Reading a nanobody interface on a Prevotella Mrr domain

A lysine in one of the target's helices makes a useful landmark for this site. It offers a binder both a long hydrocarbon stem to rest against and a positive tip, and the starting nanobody meets it with its first binding loop, CDR1. The target is a type IV restriction endonuclease Mrr domain-containing protein from Prevotella, possibly just one domain of it.

Target sequence: MQIIFNSGWFEYEVAQMVSKWKYAKEIWLNTIYPYNNKYPKNEIDIIVNTGYKLIMIECKTQIYDNTDIDKFNTAVKNYGGLGSKALFITDAKMKPEAIEKCSDNHILSFSMKDFENRQSAQESLFQLLDKELFYINTK

Starting nanobody: QVQLQESGGGLVQAGGSLRLSCAVSGILVSDAFMYWYRQAPGKQRELVAIIQSSGVPSYADSAKGRFTISRDNTKNTVYLQMDNLKPEDTAVYYCNANYLPQRYWGQGTQVTVSS

Co-folded model of the target and the binder:
Amino acid sequence: MQIIFNSGWFEYEVAQMVSKWKYAKEIWLNTIYPYNNKYPKNEIDIIVNTGYKLIMIECKTQIYDNTDIDKFNTAVKNYGGLGSKALFITDAKMKPEAIEKCSDNHILSFSMKDFENRQSAQESLFQLLDKELFYINTK
Amino acid sequence: QVQLQESGGGLVQAGGSLRLSCAVSGILVSDAFMYWYRQAPGKQRELVAIIQSSGVPSYADSAKGRFTISRDNTKNTVYLQMDNLKPEDTAVYYCNANYLPQRYWGQGTQVTVSS
């Protein structure tokens, strides 16, 4: 339980940050609500509903090796539908091999540690989300 | 049509420098994750450097401290500056764009470092 709380604060921080993104219509956290049978409880940290697409987000404070990316990729394949997007967010520097692995599996990758502060990280994250999901709601 | 064309390779003595260029058409380099790979004869292709769409660079261990990836968005071109070259850097260097969901490859440019 205490180990879960060490990673749970980052999930909440990411969820709070993404809630400020203009295309986030709904946000579901596996740690706040038991998910219904459609969405597996412990495989996806955050799901963002944009009205058109779901963004599935994995939050990691540390990256032990590339298996974290493999586990997330498997969960996205099992529960993501057409039009869903996957985002891997970490509070650790990503090695280039991990970035490459995310890209090869169509997973957006983002490290909070690439930026001087949380404000600049948030601005860059929103730019990434806009660009990769863009025209999410093309009129 | 997306096209990537590398240039700037050649023969250079150990300790020398080269700058590789990857001219891109059909997509904006600022919208993609841009990669440099290299492949020496008889070896597997290996990652050298990445510049993310945000502009954040990352380097493989073999490149750290000697190579610098950069880009010029107005010329839509990615660069790899290679300093203090060693014979083991001899390879064909490839530019690659990951513009989800597609990956695009250049044809490569030969770099030969003589001792």

All structures and binding effects here are computed estimates that only experiments could confirm. Numbering runs sequentially along each chain and follows no antibody scheme.

Our lysine is the target's Lys131, which the binder's Ser30 and Asp31 engage. The binder also covers the target helix bearing Pro96, Ile99, Glu100, Ser103 and Asp104. Each round mutates the best design so far, called the template, and is judged against it.

When the binder's tyrosine 35 is changed to phenylalanine, binding is predicted to strengthen greatly. Tyr35 packs on the target's Glu100 and hydrogen-bonds to its Ser103, whereas phenylalanine, lacking the hydroxyl, rests against both. The binder's Asn98 now bonds to Ser103, and its Leu100 reaches the target's Leu108. Plausibly the ring is the useful part, and the serine is better served by another partner. Phe35 enters the template.

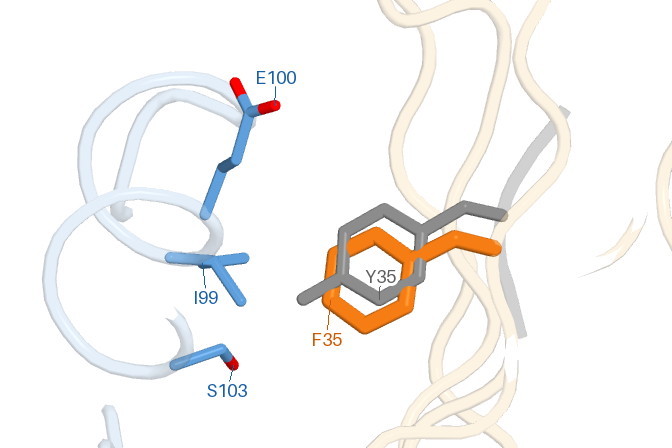
Tyrosine 35 to phenylalanine, with the old side chain gray, the new one orange and the target's Ile99, Glu100 and Ser103 blue. These views use one predicted model apiece and draw its polar contacts as dashes; the text goes by what most predictions agree on, which may be fewer bonds.

With aspartate 31 to asparagine, computed binding comes out stronger than for the template. The salt bridge to the target's Lys131 gives way to simple packing, and the binder's Asn98 loses its bond to the target's Ser103. These contacts do not explain the gain, although an exposed salt bridge often barely repays the cost of stripping water from its charges. Asn31 is kept.

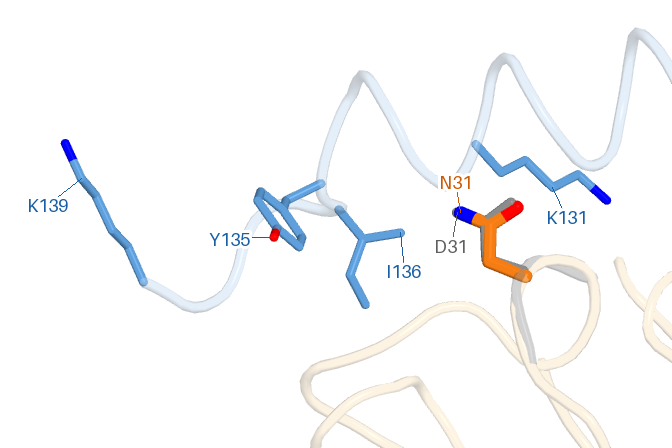
Aspartate 31 to asparagine, near the target's Lys131, Tyr135 and Ile136.

Serine 58 to leucine with tyrosine 99 to tryptophan: a much worse predicted binder. In the template, Ser58 sits against the target's Pro96, and Tyr99 hydrogen-bonds to the backbone of its Ile136. The variant has no reliable placement, so we cannot read new contacts. Both replacements are bulkier and remove a hydroxyl, and either could be responsible. Neither is kept.

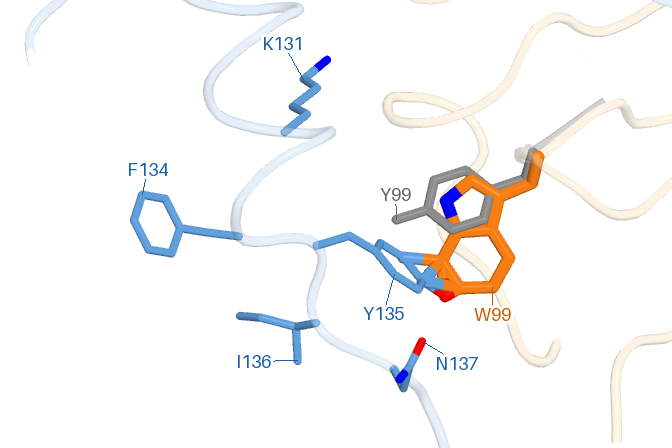
Tyrosine 99 to tryptophan, near the target's Lys131, Tyr135 and Ile136.

Changing leucine 100 to glutamine and proline 101 to asparagine seems, in the model, to enhance affinity. Leu100 lies against the target's His106 and Leu108, while Gln100 lies against its Glu132 and Tyr135 and forms hydrogen bonds with Glu132 that involve both backbones. Pro101 only grazes His106, but Asn101 packs on it and hydrogen-bonds to it through the main chain. The binder's Asn98 regains its bond to the target's Ser103 as Phe35 loses touch with that serine. A more polar, flexible CDR3 may fit better here, though we cannot divide the credit. Both mutations join the template.

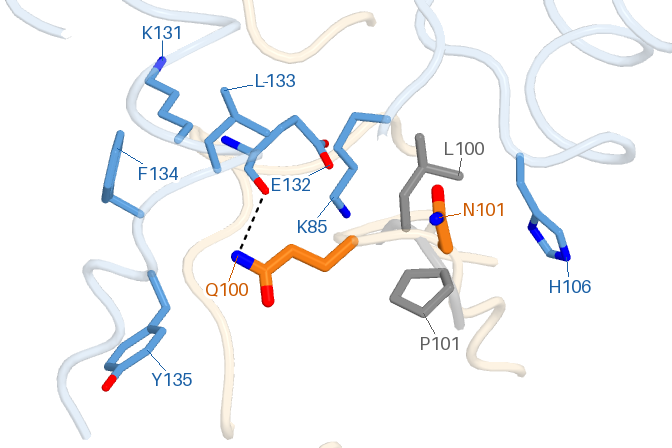
Leucine 100 to glutamine and proline 101 to asparagine, near the target's His106, Glu132 and Tyr135.

For phenylalanine 35 to asparagine with tyrosine 99 to glutamate, predicted binding is far lower. In the template, Phe35 leans on the target's Glu100, and Tyr99 now bonds to the backbone of its Lys131. The variant finds no dependable binding position. Losing either ring could hurt, as could adding a negative charge near the target's Glu132. The template stands.

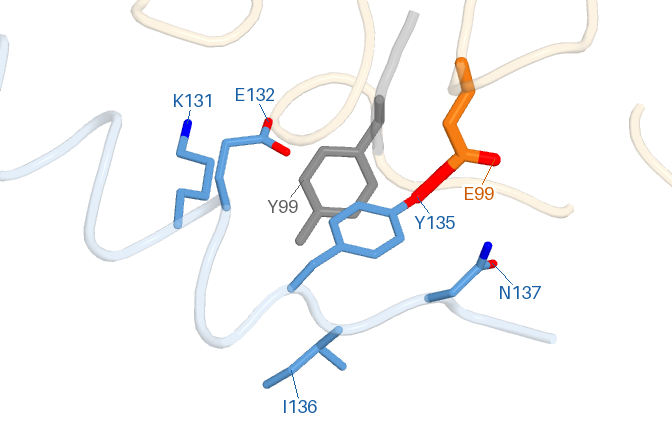
Tyrosine 99 to glutamate, near the target's Lys131, Glu132 and Ile136.

When serine 53 becomes histidine and tyrosine 59 becomes isoleucine, modelled binding weakens sharply. Ser53 just brushes the target's Leu128 and Lys131, whereas histidine packs on Leu108 and makes a backbone hydrogen bond with Lys131. Position 59 stays at the fringe of the target's Pro96. The binder gains packing along that helix, but its Asn31, Ser54 and Asn98 stop packing on Lys131, Phe115 and Ser103, respectively. New contacts can evidently come at the expense of old ones. The pair is dropped.

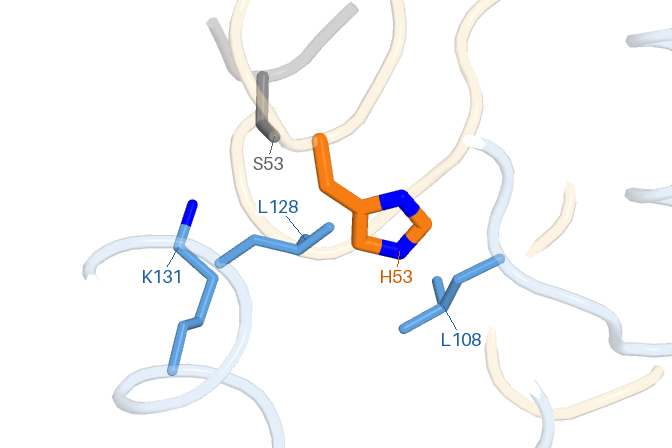
Serine 53 to histidine, near the target's Leu108, Leu128 and Lys131.

With serine 54 to arginine, predicted binding comes out far weaker than for the template. Ser54 nestles against the target's Phe115. Arginine lies against Phe110 instead, and the binder's Val56 also loses Phe115. The long, charged side chain probably disrupts a close fit between CDR2 and this aromatic patch, so serine stays.

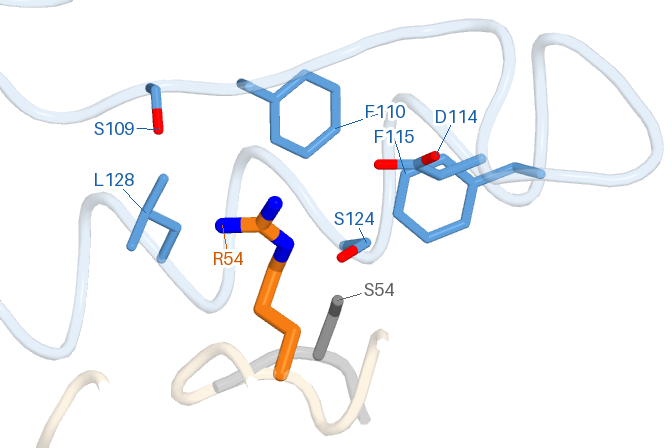
Serine 54 to arginine, near the target's Phe110, Asp114 and Phe115.

Asparagine 31 to leucine: a much worse binder in the prediction. Leucine keeps the packing on the target's Lys131 and adds Tyr135. Elsewhere, however, the binder's Ser54 leaves the target's Phe115, and its Asn101 loses the bond to His106. A branched, nonpolar group here may shift the whole nanobody. Asn31 remains.

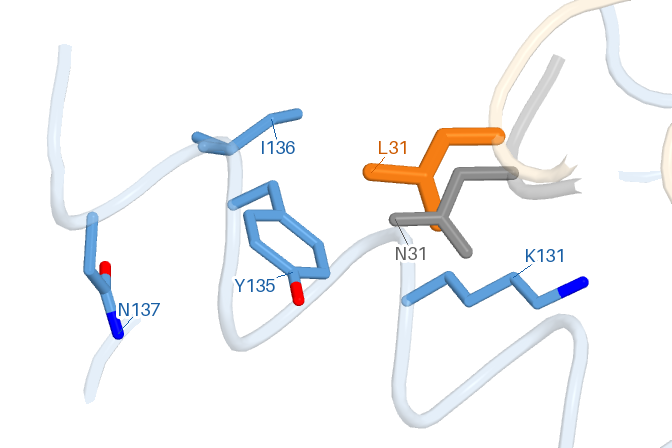
Asparagine 31 to leucine, near the target's Lys131, Tyr135 and Ile136.

Tyrosine 59 to leucine seems to leave computed affinity intact. Both side chains scarcely reach the target's Pro96, and the binder's Asn101 loses its bond to His106 at no evident cost. This tolerance casts suspicion on histidine 53 in the earlier pair, though leucine is an imperfect stand-in for isoleucine. The template is unchanged.

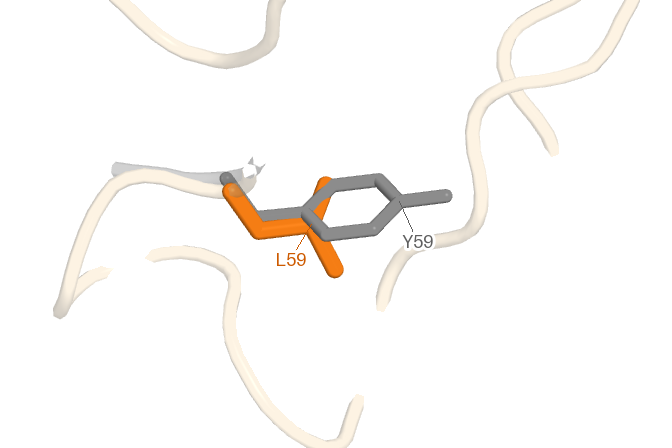
Tyrosine 59 to leucine, with no target residue close enough to be drawn.

For arginine 103 to tyrosine, predicted binding is lower. The binder's Arg103 forms a salt bridge with the target's Asp104. Tyrosine hydrogen-bonds to that aspartate and packs on the target's Ser103, while the binder's Asn98 stops packing there. A neutral donor appears to be only a partial substitute for the charge, and arginine is retained.

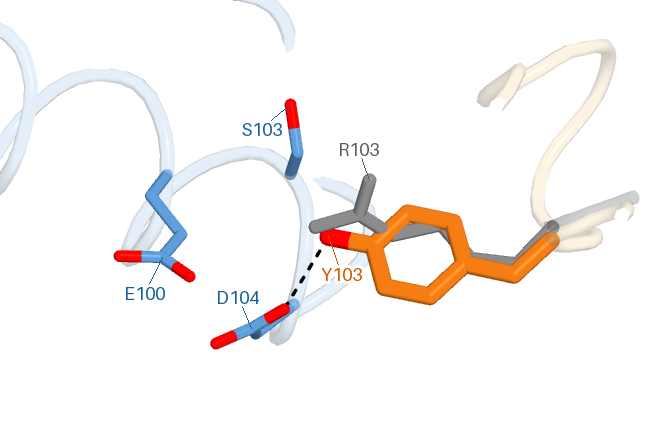
Arginine 103 to tyrosine, near the target's Glu100, Ser103 and Asp104.

When asparagine 31 is changed to arginine, predicted binding persists about unchanged. Arginine still rests on the target's Lys131 and also reaches Ile136. Since even a like charge is tolerated beside the lysine, this position may simply prefer a polar side chain that is not acidic. With nothing gained, the template keeps Asn31.

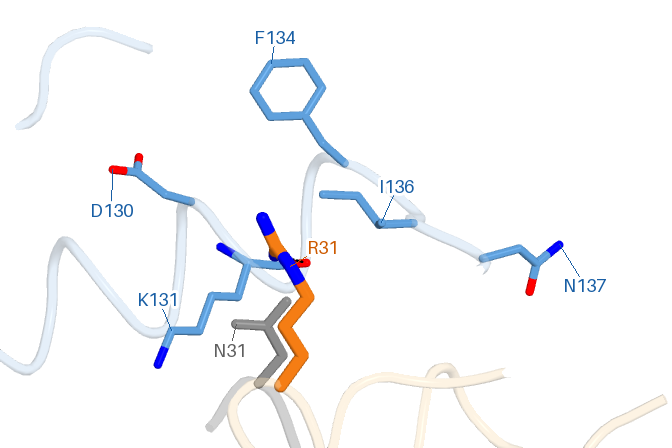
Asparagine 31 to arginine, near the target's Asp130, Lys131 and Ile136.

With arginine 103 to isoleucine, computed binding comes out far weaker than for the template. No trustworthy complex emerges. Isoleucine can offer the target's Asp104 neither the arginine's salt bridge nor a hydrogen bond, which may be why it fares worse than tyrosine. It is not adopted.

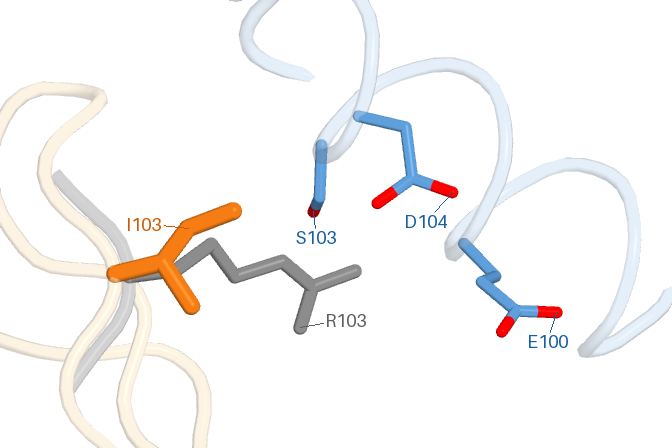
Arginine 103 to isoleucine, laid onto the template's pose near the target's Glu100, Ser103 and Asp104.

Serine 54 to aspartate: a much worse predicted binder. Aspartate trades packing on the target's Phe115 for a hydrogen bond to its Ser124, and the binder's Asn31 slips off Lys131. Both charges have now fared badly here, suggesting a need for something small and neutral. Ser54 stays.

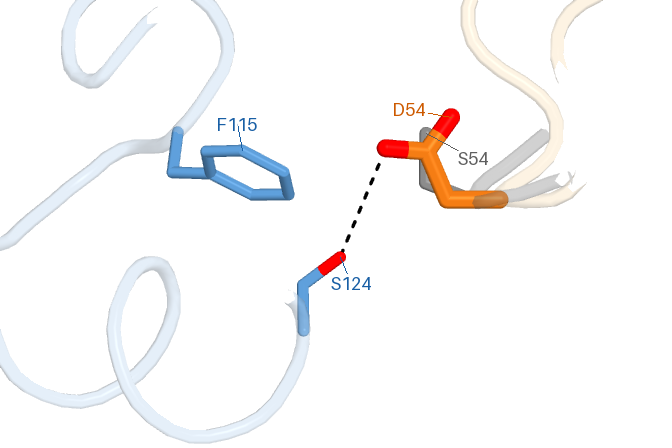
Serine 54 to aspartate, near the target's Phe115 and Ser124.

Arginine 103 to leucine seems to diminish modelled affinity greatly. Again there is no reliable placement, and nothing can replace the salt bridge to the target's Asp104. Leucine and isoleucine branch differently yet fare alike, which points to lost charge and polarity more than to shape. The template holds.

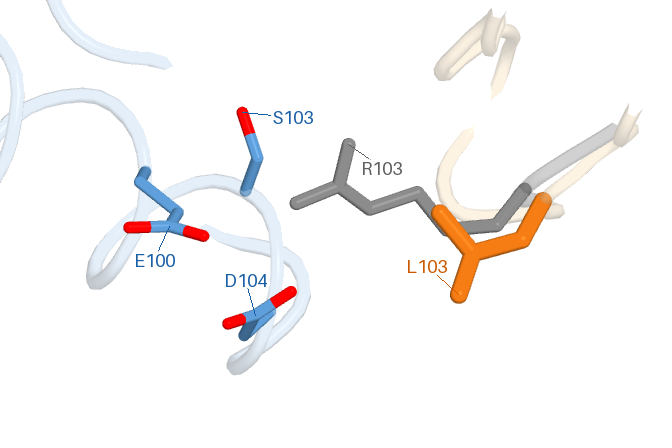
Arginine 103 to leucine, laid onto the template's pose near the target's Glu100, Ser103 and Asp104.

For phenylalanine 35 to methionine with arginine 103 to lysine, predicted binding is steady. Lysine preserves the salt bridge to the target's Asp104. Methionine gives up the packing on its Glu100 and only skims Ser103, to which the binder's Asn98 no longer bonds. Both replacements look tolerable, although their effects could offset each other. Neither is carried forward.

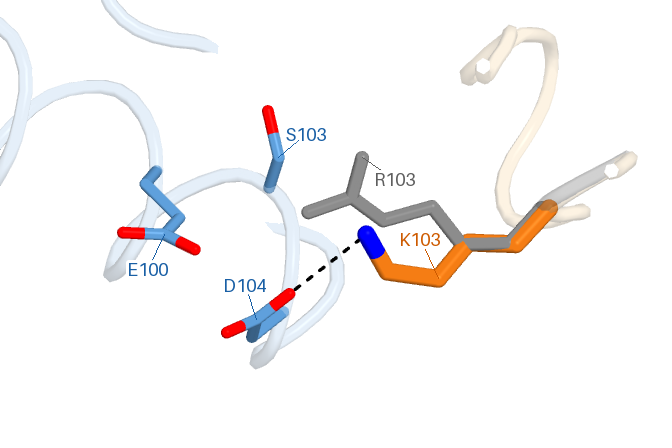
Arginine 103 to lysine, near the target's Glu100, Ser103 and Asp104.

The best design overall is therefore the template carrying Asn31, Phe35, Gln100 and Asn101. Its interface is modelled with confidence, and it is predicted to bind far better than the starting nanobody.

Final design: QVQLQESGGGLVQAGGSLRLSCAVSGILVSNAFMFWYRQAPGKQRELVAIIQSSGVPSYADSAKGRFTISRDNTKNTVYLQMDNLKPEDTAVYYCNANYQNQRYWGQGTQVTVSS

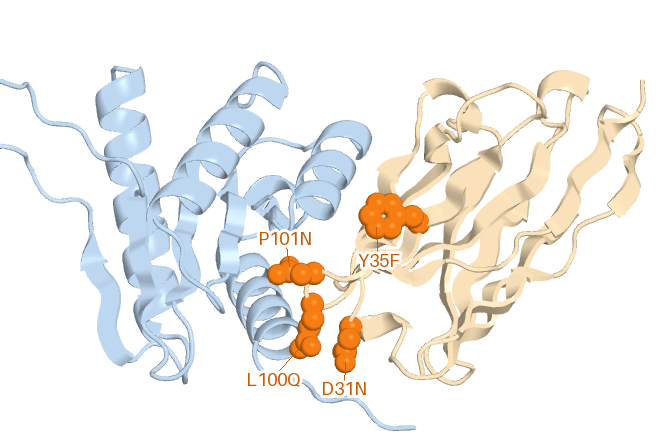
The final complex, with the target pale blue, the binder pale orange and the side chains that differ from the start as orange spheres.

What does this target want? Along its helix from Pro96 to Asp104, the predictions favor a largely nonpolar binder face of Phe33, Phe35, Leu47 and Ile50, with hydrogen bonds from Tyr37 and Asn98. Of these, only position 35 is probed, and it prefers phenylalanine to tyrosine. Binder position 103 does best with a positive charge facing the target's Asp104.

Around the target's Lys131, the predictions favor asparagine or arginine at binder position 31, supported by hydrogen bonds from Ser30 and Tyr99, although Tyr99 is never tested alone. They also favor the polar pair Gln100 and Asn101 against the target's Glu132 and His106, and the small, neutral Ser54 against its Phe115. Binder position 59 appears to contribute little. The choices to avoid are leucine or aspartate at 31, a charge at 54, an aliphatic side chain at 103 and, less certainly, extra bulk at 53.